Target, a thioredoxin from Myxococcota: MSIADQLFASPGLTVVDFTAAWCGPCRQLAPVLHEIEQAYAGRARVVEVDTDEEPALAQAFRVTAMPTVVLLRDGREVGRFVGARPKKFVVGVVERALAGDVAIASP

Starting binder, an antibody Fv: VH: DVQLKQSGPGLVQPSQSLSITCTVSGFSLTSVDVHWVRQSPGKGLEWLGVIYSDGETNYNAAFISRLTISKDNSKSQVFFKMNSLQANDTGIYYCGRSQGPFGMEYWGQGTSVTVSS VL: DIQMTQTTSSLSASLGDRVTISCRASQDVSKLLNWYQQKPDGTVKLLIYYASRLASGVPSRFSGSGSGTDYSLTISNLEQEDIATYFCQQTWSDQLTFGGGTKLEIK

Structure prediction before any mutation:
């Protein structure tokens, strides 16, 4: 299953981490997203996208800074944030996305 | 359900401005991007520009000096204004919504624009 | 700008035929390629996104394929309602461009 299929064809909530190996803040965010993946197993998926390996996907989602996290519900973007964020912030974003709240879109 | 309805005049004199309002329903302008496209006999389909969910814009480089796209999220309206129209700007102008890489899933009905002296 | 070329501007086919419409990009667009259908009354509908993924509500007799610079749309078992002009579009560049269109007629 390709990365694109994981993003566009997966049902439910997908948390997409657009990242790069050279990105310091991405390393700070990764353990937070790992915790999210475990806490929300069965309710949300976490997919890591390396922007150097997947430039077309990064362009398609207008990724201009690292990290950028995009939330997809049934393959459609419902929110995003940029930069390393504390777990409390990320949990809040995930919970609003699971509840179907369309007001979670912010840069 | 999801609709994009376009308004604006169909006949424009040379060197005048074209204004089209795209009024949307069934979704929030803060969750989608809105593109503008025209179709003319000489050039087929041309992408003119986009206003993103966050209000940023990107324009076709050939039109950037005379095109402005803006929106009012609370009124569910997107505004298209193009200045200095000439005869080769005659065509049908469309607004359409997209989300991410999905293309323009929903299109307005089109506004037929004729530029004549 | 990325030039999109549909070398066949007009195509005649019979009901029930399998038809293929080609689209070539002047550079690699990494599957960020859409197909649109424009009916004779001027209404436009998205058929295919990301080169091969069917848009919502599109009949399964439509399919898309390709990668790099070469893409195609296939209609199996042609029906009367498929009389239309078909356009490809790349979204790899932030300067979006369309192909010139292929008009499909019934003979």
């Amino acid at each position: 299953m390709s990365i694109a299929d994981q993003l566009f064809a997966s049902p439910g909530l997908t948390v997409v981490d657009f990242t790069a190996a050279w990105c310091g803040p991405c390393r700070q965010l990764a353990p937070v997203l790992h915790e999210i993946e475990q806490a929300y197993a069965g309710r949300a998926r976490v997919v890591e996208v390396d922007t150097d390996e997947e430039p077309a996907l990064a362009q398609a989602f207008r990724v201009t800074a690292m990290p950028t996290v995009v939330l997809l519900r049934d393959g459609r973007e419902v929110g995003r944030f940029v930069g390393a964020r504390p777990k409390k912030f990320v949990v809040g974003v995930v919970e609003r996305a699971l509840a179907g709240d369309v007001a979670i879109a912010s840069p | 359900d999801v609709q994009l309805k376009q308004s604006g005049p169909g006949l424009v004199q040379p060197s005048q401005s074209l204004s089209i309002t795209c009024t949307v329903s069934g979704f929030s302008l803060t969750s989608v991007d809105v593109h503008w496209v025209r179709q003319s006999p000489g050039k087929g389909l041309e992408w003119l520009g986009v206003i993103y969910s966050d209000g940023e814009t990107n324009y076709n480089a050939a039109f950037i000096s005379r095109l402005t796209i803006s929106k009012d999220n609370s009124k569910s309206q997107v505004f298209f204004k193009m200045n200095s129209l000439q005869a080769n700007d005659t065509g049908i102008y469309y607004c359409g919504r997209s989300q991410g890489p999905f293309g323009m899933e929903y299109w307005g009905q089109g506004t037929s624009v004729t530029v004549s002296s | 700008d990325i030039q999109m070329t549909q070398t066949t501007s007009s195509l005649s086919a019979s009901l029930g035929d399998r038809v293929t419409i080609s689209c070539r990009a002047s550079q690699d667009v990494s599957k960020l390629l859409n197909w649109y259908q424009q009916k004779p009354d001027g209404t436009v509908k998205l058929l295919i996104y990301y080169a091969s993924r069917l848009a919502s509500g599109v009949p399964s007799r439509f399919s898309g394929s390709g990668s790099g610079t070469d893409y195609s749309l296939t209609i199996s078992n042609l029906e009367q309602e498929d009389i239309a002009t078909y356009f490809c579009q790349q979204t790899w560049s932030d300067q979006l461009t369309f192909g010139g269109g292929t008009k499909l007629e019934i003979k």

The prefixes H: and L: mark the binder's heavy and light chains, and target residues have no prefix. Numbering runs sequentially along each chain rather than following an antibody scheme. Every structure here is computed, and every verdict on binding comes from assessing those models, not from measurement.

The site combines a helical surface, including F8, A56, A60 and F61, with charged residues: D5 on a helix, R62 in a loop and R76 on a strand. CDR-H3 reaches from F8 to R76, CDR-H2 meets R62, and the light chain lies against the helices. Each design modifies the reference, the best binder so far, beginning with the starting Fv.

## Design 1: H:G100 and H:E105

The swaps H:G100→D and H:E105→I both fall in CDR-H3. The glycine grazes A60, while the glutamate forms a salt bridge with R76.

As a result of the pair, predicted affinity drops steeply. No reliable pose emerges. Removing the partner of R76 could be responsible, as could placing a charge near a nonpolar surface.

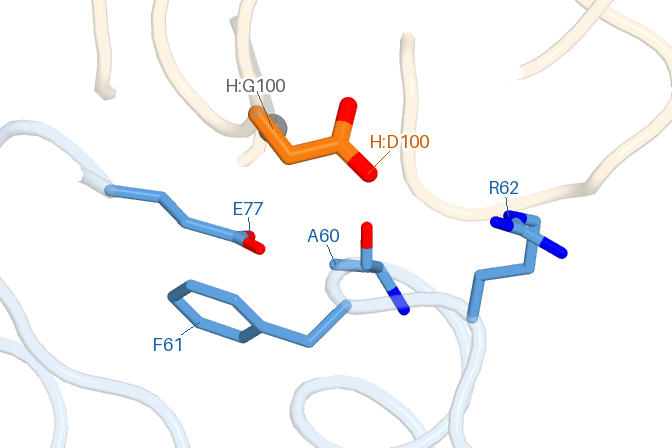
H:G100→D near A60, F61, R62 and E77, with the old side chain gray, the new one orange and target residues blue. In every panel, a dashed line is a polar contact in that particular model; a bond that most other predictions lack is treated as absent in the text.

## Design 2: H:P101

H:P101→T replaces the CDR-H3 proline that rests against F8, A60 and F61.

The threonine form is predicted to grip the target far less tightly, and its placement is uncertain. Proline probably both stiffens the loop and suits this hydrophobic patch better than a hydroxyl-bearing side chain does.

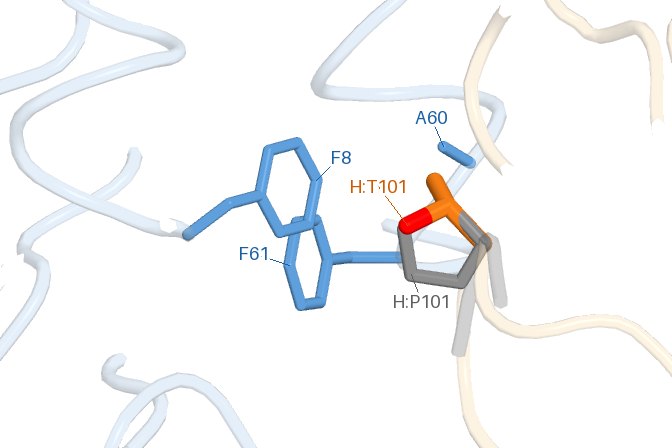
H:P101→T with target residues F8, A60 and F61.

## Design 3: L:Y49

L:Y49→K alters a framework tyrosine that only brushes F8.

Following this swap, the modelled complex is much less stable, with no trustworthy pose. So light a contact hardly explains the loss. The tyrosine may support neighboring loops, or lysine may sit poorly near the positive R76.

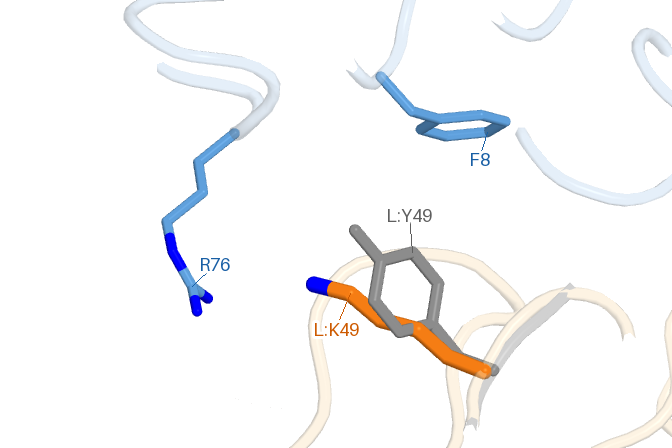
L:Y49→K near F8 and R76, with the variant overlaid on the reference pose.

## Design 4: H:Y52 and L:S30

H:Y52→I changes a CDR-H2 ring lying against R62, and L:S30→Y changes a CDR-L1 serine at the fringe of A56.

With these swaps, computed affinity decreases. Isoleucine still meets R62, and the new tyrosine only skims A56, so the contacts offer little explanation. An aromatic face may suit arginine's flat, charged tip better.

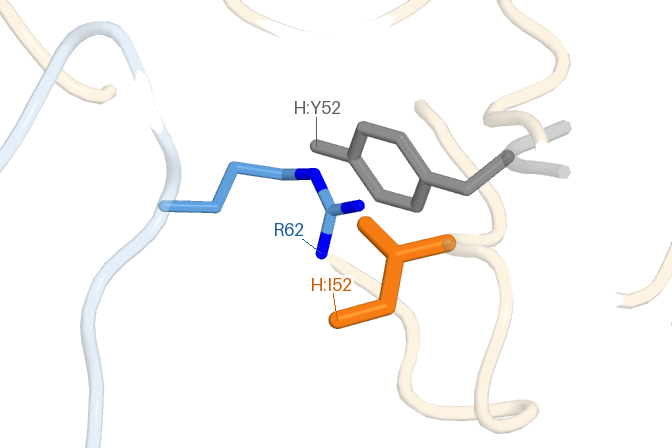
H:Y52→I beside target R62.

## Design 5: H:F102

H:F102→Y adds a hydroxyl to the CDR-H3 ring that leans on R76.

The tyrosine form is expected to grip the target far more tightly and becomes the reference. It keeps R76, reaches F8, F61 and G75, and hydrogen-bonds to the backbone of G75 and E77. Elsewhere, L:K31 gains a salt bridge to D5, L:Y50 bonds to the D5 backbone, and L:L32 meets F8. The hydroxyl likely anchors the ring to exposed backbone groups, helping the whole Fv settle.

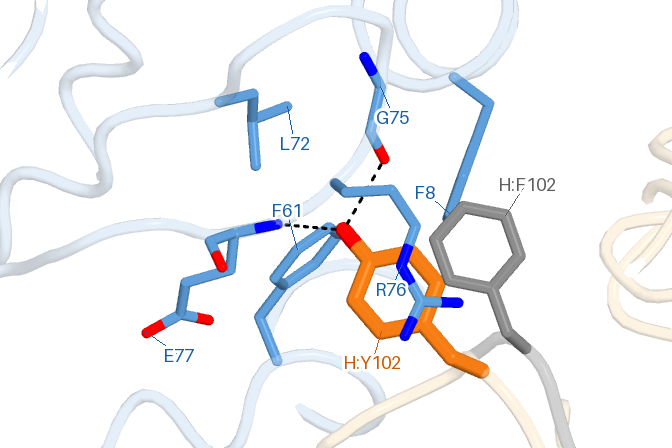
H:F102→Y among F8, F61, L72, G75, R76 and E77.

## Design 6: H:Y52 and H:Q99

H:Y52→W enlarges the ring against R62, while H:Q99→L replaces a CDR-H3 glutamine in marginal contact with R76.

Following both changes, the predicted complex is much less stable. Tryptophan stays on R62, which gains a salt bridge from H:D33, but leucine makes no lasting contact. Losing the polar glutamine may be the cost, though the pairing leaves that open.

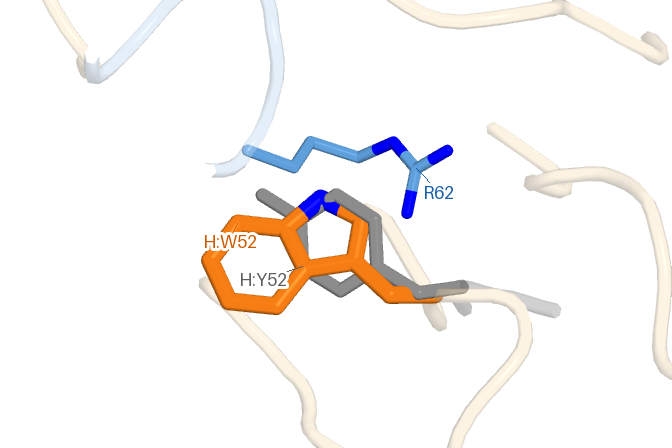
H:Y52→W next to target R62.

## Design 7: H:D33 and H:G100

H:D33→N neutralizes a CDR-H1 residue with no consistent target contact. H:G100→L gives a side chain to the glycine grazing A60.

As a result, modelled affinity increases, and both swaps enter the reference. The pose shifts. N33 of the heavy chain stays clear of the target, while H:L100 packs against F61 and forms a backbone-to-backbone hydrogen bond with E77. H:Q99 now lies along R76 and bonds to the E77 backbone, and H:S31 reaches V102.

In exchange, H:P101 leaves A60, and H:Y102 gives up contacts including F8 and its bond to G75. Hydrophobic packing and a closer fit to the strand plausibly outweigh these losses, but neither swap is tested alone.

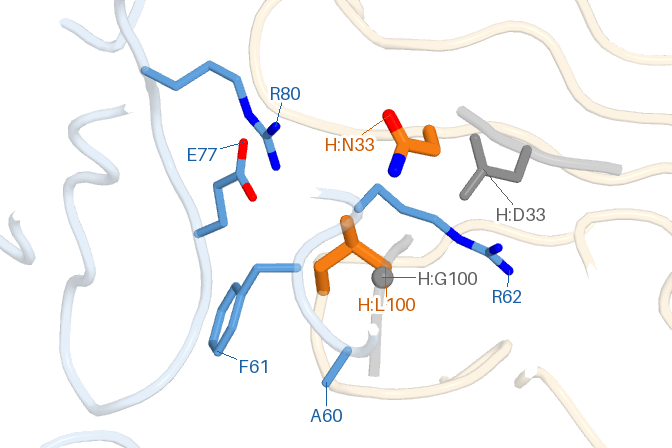
H:G100→L and H:D33→N with A60, F61, R62, E77 and R80.

## Design 8: H:Q99 and H:Y102

H:Q99→L and H:Y102→F strip polar groups from residues lying against R76. The glutamine also bonds to the E77 backbone.

This form is predicted to hold the target much less tightly. Both replacements still touch R76, but E77 loses its hydrogen bonds with position H:99 and with the H:L100 backbone. Nonpolar packing alone seems insufficient along this strand.

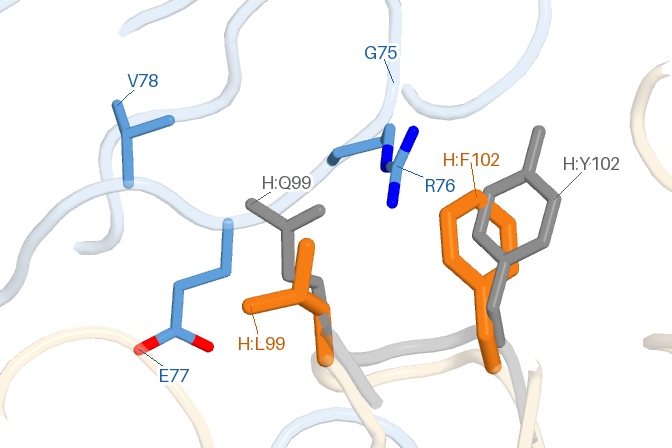
H:Q99→L and H:Y102→F alongside G75, R76, E77 and V78.

## Design 9: H:Y52 and L:S56

H:Y52→W replaces a tyrosine that, in the current pose, has no persistent target contact. L:S56→D changes a CDR-L2 serine hydrogen-bonded to R76.

Following these swaps, the computed complex is more stable, and both are carried forward. Tryptophan reaches R62, and aspartate forms a salt bridge with R76. A broader ring and a complementary charge could each help. The result also casts suspicion on H:Q99→L in design 6, although the pose there differs.

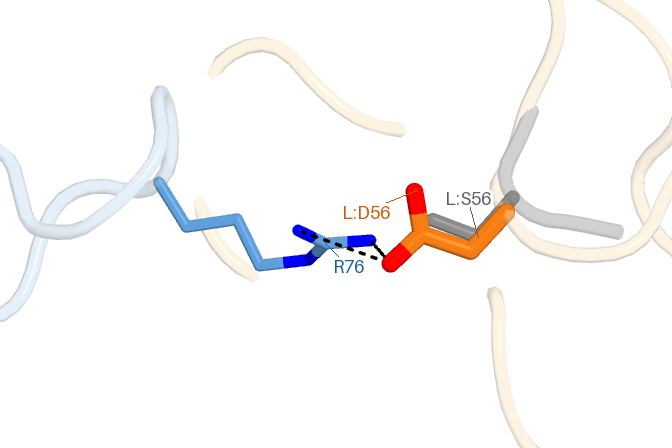
L:S56→D beside target R76.

## Design 10: H:Q99 and H:Y102

H:Q99→S shortens the glutamine that contacts R76 and bonds to E77, while H:Y102→F removes the hydroxyl from the ring on R76.

With this pair, predicted affinity falls. Both residues keep touching R76, but serine misses the E77 bond, probably for lack of reach. H:R97 also ends up near R76, where like charges may repel.

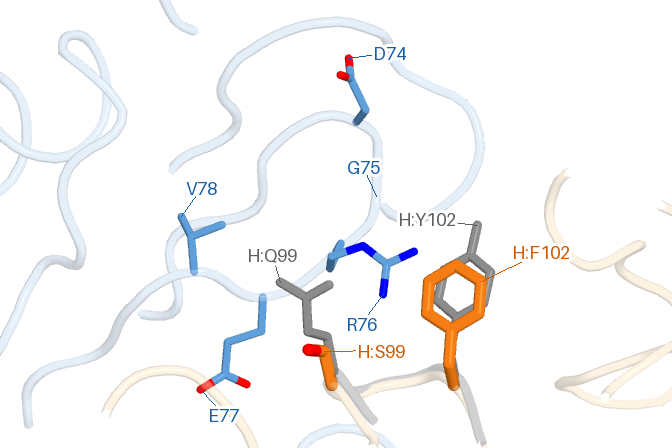
H:Q99→S and H:Y102→F with D74, G75, R76, E77 and V78.

## Design 11: H:E105 and L:R53

H:E105→P removes a salt-bridge partner of R76. L:R53→E reverses the charge of a CDR-L2 residue that pairs with D5 and lies against F8.

This form is expected to grip far less tightly, and no convincing pose is found. Glutamate may repel D5, while proline cannot pair with R76 and may distort CDR-H3.

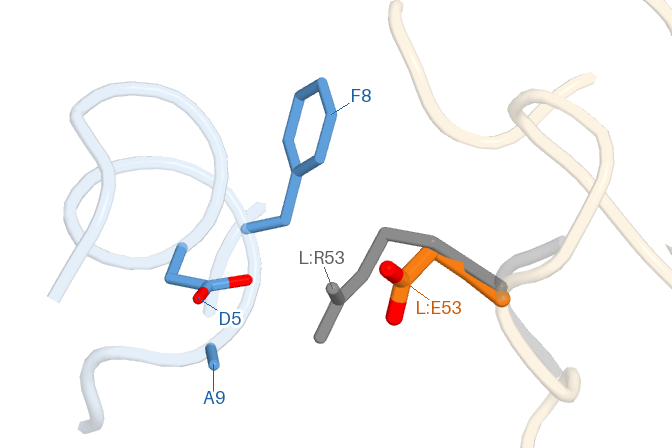
L:R53→E near D5, F8 and A9, with the variant superimposed on the reference pose.

## Design 12: H:W52 and H:Q99

H:W52→G deletes the ring covering R62, and H:Q99→S again trims the glutamine that engages R76 and E77.

Following these swaps, the modelled complex is less stable. Glycine loses hold of R62, and serine keeps R76 but not the E77 bond. A new hydrogen bond from the L:T91 backbone to R62 apparently cannot compensate.

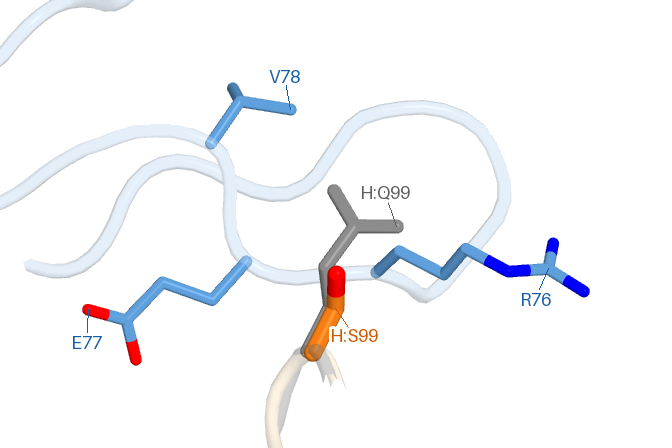
H:Q99→S next to R76, E77 and V78.

## Design 13: L:R53 and L:D56

L:R53→F and L:D56→Y put aromatic rings in place of the salt bridges to D5 and R76, respectively. The arginine also touches F8.

As a result, predicted affinity roughly holds, and the reference stays. Phenylalanine spreads over A4, D5 and F8, while the new tyrosine finds no regular partner. L:Y49 gains packing on F8, and L:Y50 on A56. Added packing probably offsets the lost charge pairs.

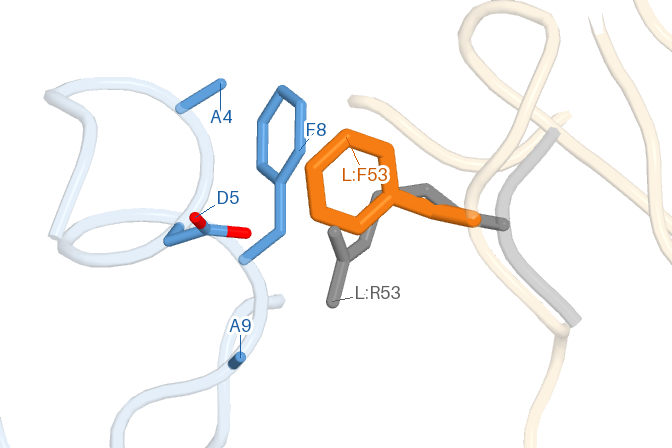
L:R53→F with A4, D5, F8 and A9.

## Design 14: H:T30

H:T30→V changes a CDR-H1 threonine that has no sustained target contact.

The valine form is predicted to grip about as tightly and is not kept. It reaches V102, but this peripheral contact seems to add little.

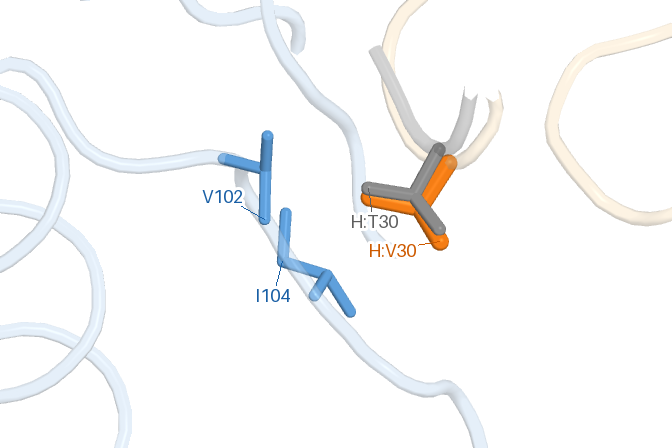
H:T30→V near target V102 and I104.

## Design 15: L:S30 and L:Y50

L:S30→L enlarges the serine skimming A56. L:Y50→V shrinks a CDR-L2 tyrosine that rests on F8 and L57.

Following the pair, the computed complex is far less stable. Leucine packs against A56, but valine loses L57 and scarcely reaches F8. The missing ring is the likelier cause, though the other design that enlarges L:S30 also does worse.

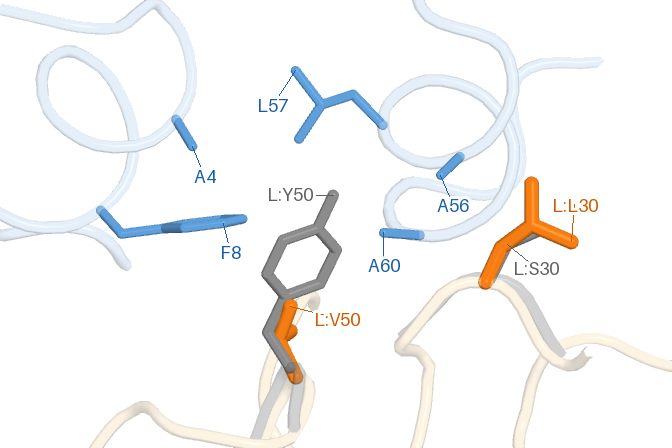
L:Y50→V and L:S30→L with A4, F8, A56, L57 and A60.

## What this target wants

The best binder overall is design 9, which carries H:D33→N, H:Y52→W, H:G100→L, H:F102→Y and L:S56→D. Its interface is modelled with confidence, and its predicted binding is far stronger than that of the starting Fv.

Final binder: VH: DVQLKQSGPGLVQPSQSLSITCTVSGFSLTSVNVHWVRQSPGKGLEWLGVIWSDGETNYNAAFISRLTISKDNSKSQVFFKMNSLQANDTGIYYCGRSQLPYGMEYWGQGTSVTVSS VL: DIQMTQTTSSLSASLGDRVTISCRASQDVSKLLNWYQQKPDGTVKLLIYYASRLADGVPSRFSGSGSGTDYSLTISNLEQEDIATYFCQQTWSDQLTFGGGTKLEIK

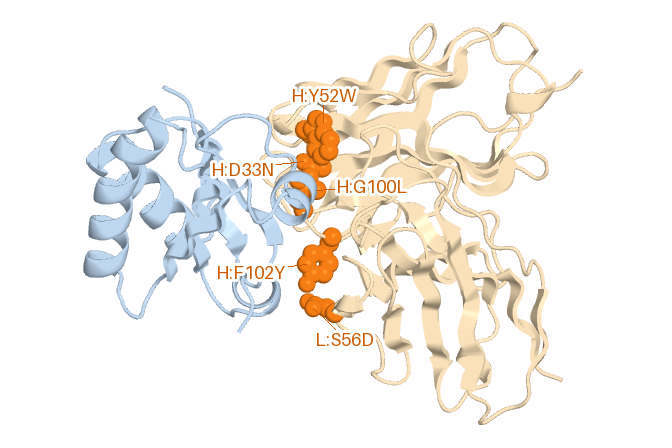
The whole final complex, with the target pale blue, the binder pale orange and side chains that differ from the start as orange spheres.

The predictions favor hydrophobic cover for F8, L57 and F61, supplied by leucine at H:100, proline at H:101 and an aromatic ring at L:50. Along the R76–E77 strand, they favor side chains that combine packing with polar groups: glutamine at H:99 and tyrosine at H:102. That tyrosine is the only gain traced to a single swap.

The target's arginines appear to suit a broad ring at H:52 for R62, and acids at H:105 and L:56 for R76. The L:56 salt bridge can be given up in a design that also gains packing around L:53, where arginine or phenylalanine fits.

The predictions argue against threonine at H:101 and lysine at L:49. With less certainty, because the swaps come in pairs, they also discourage acids at H:100 or L:53, shrinking the rings at H:52 or L:50, and replacing H:Q99 or H:E105.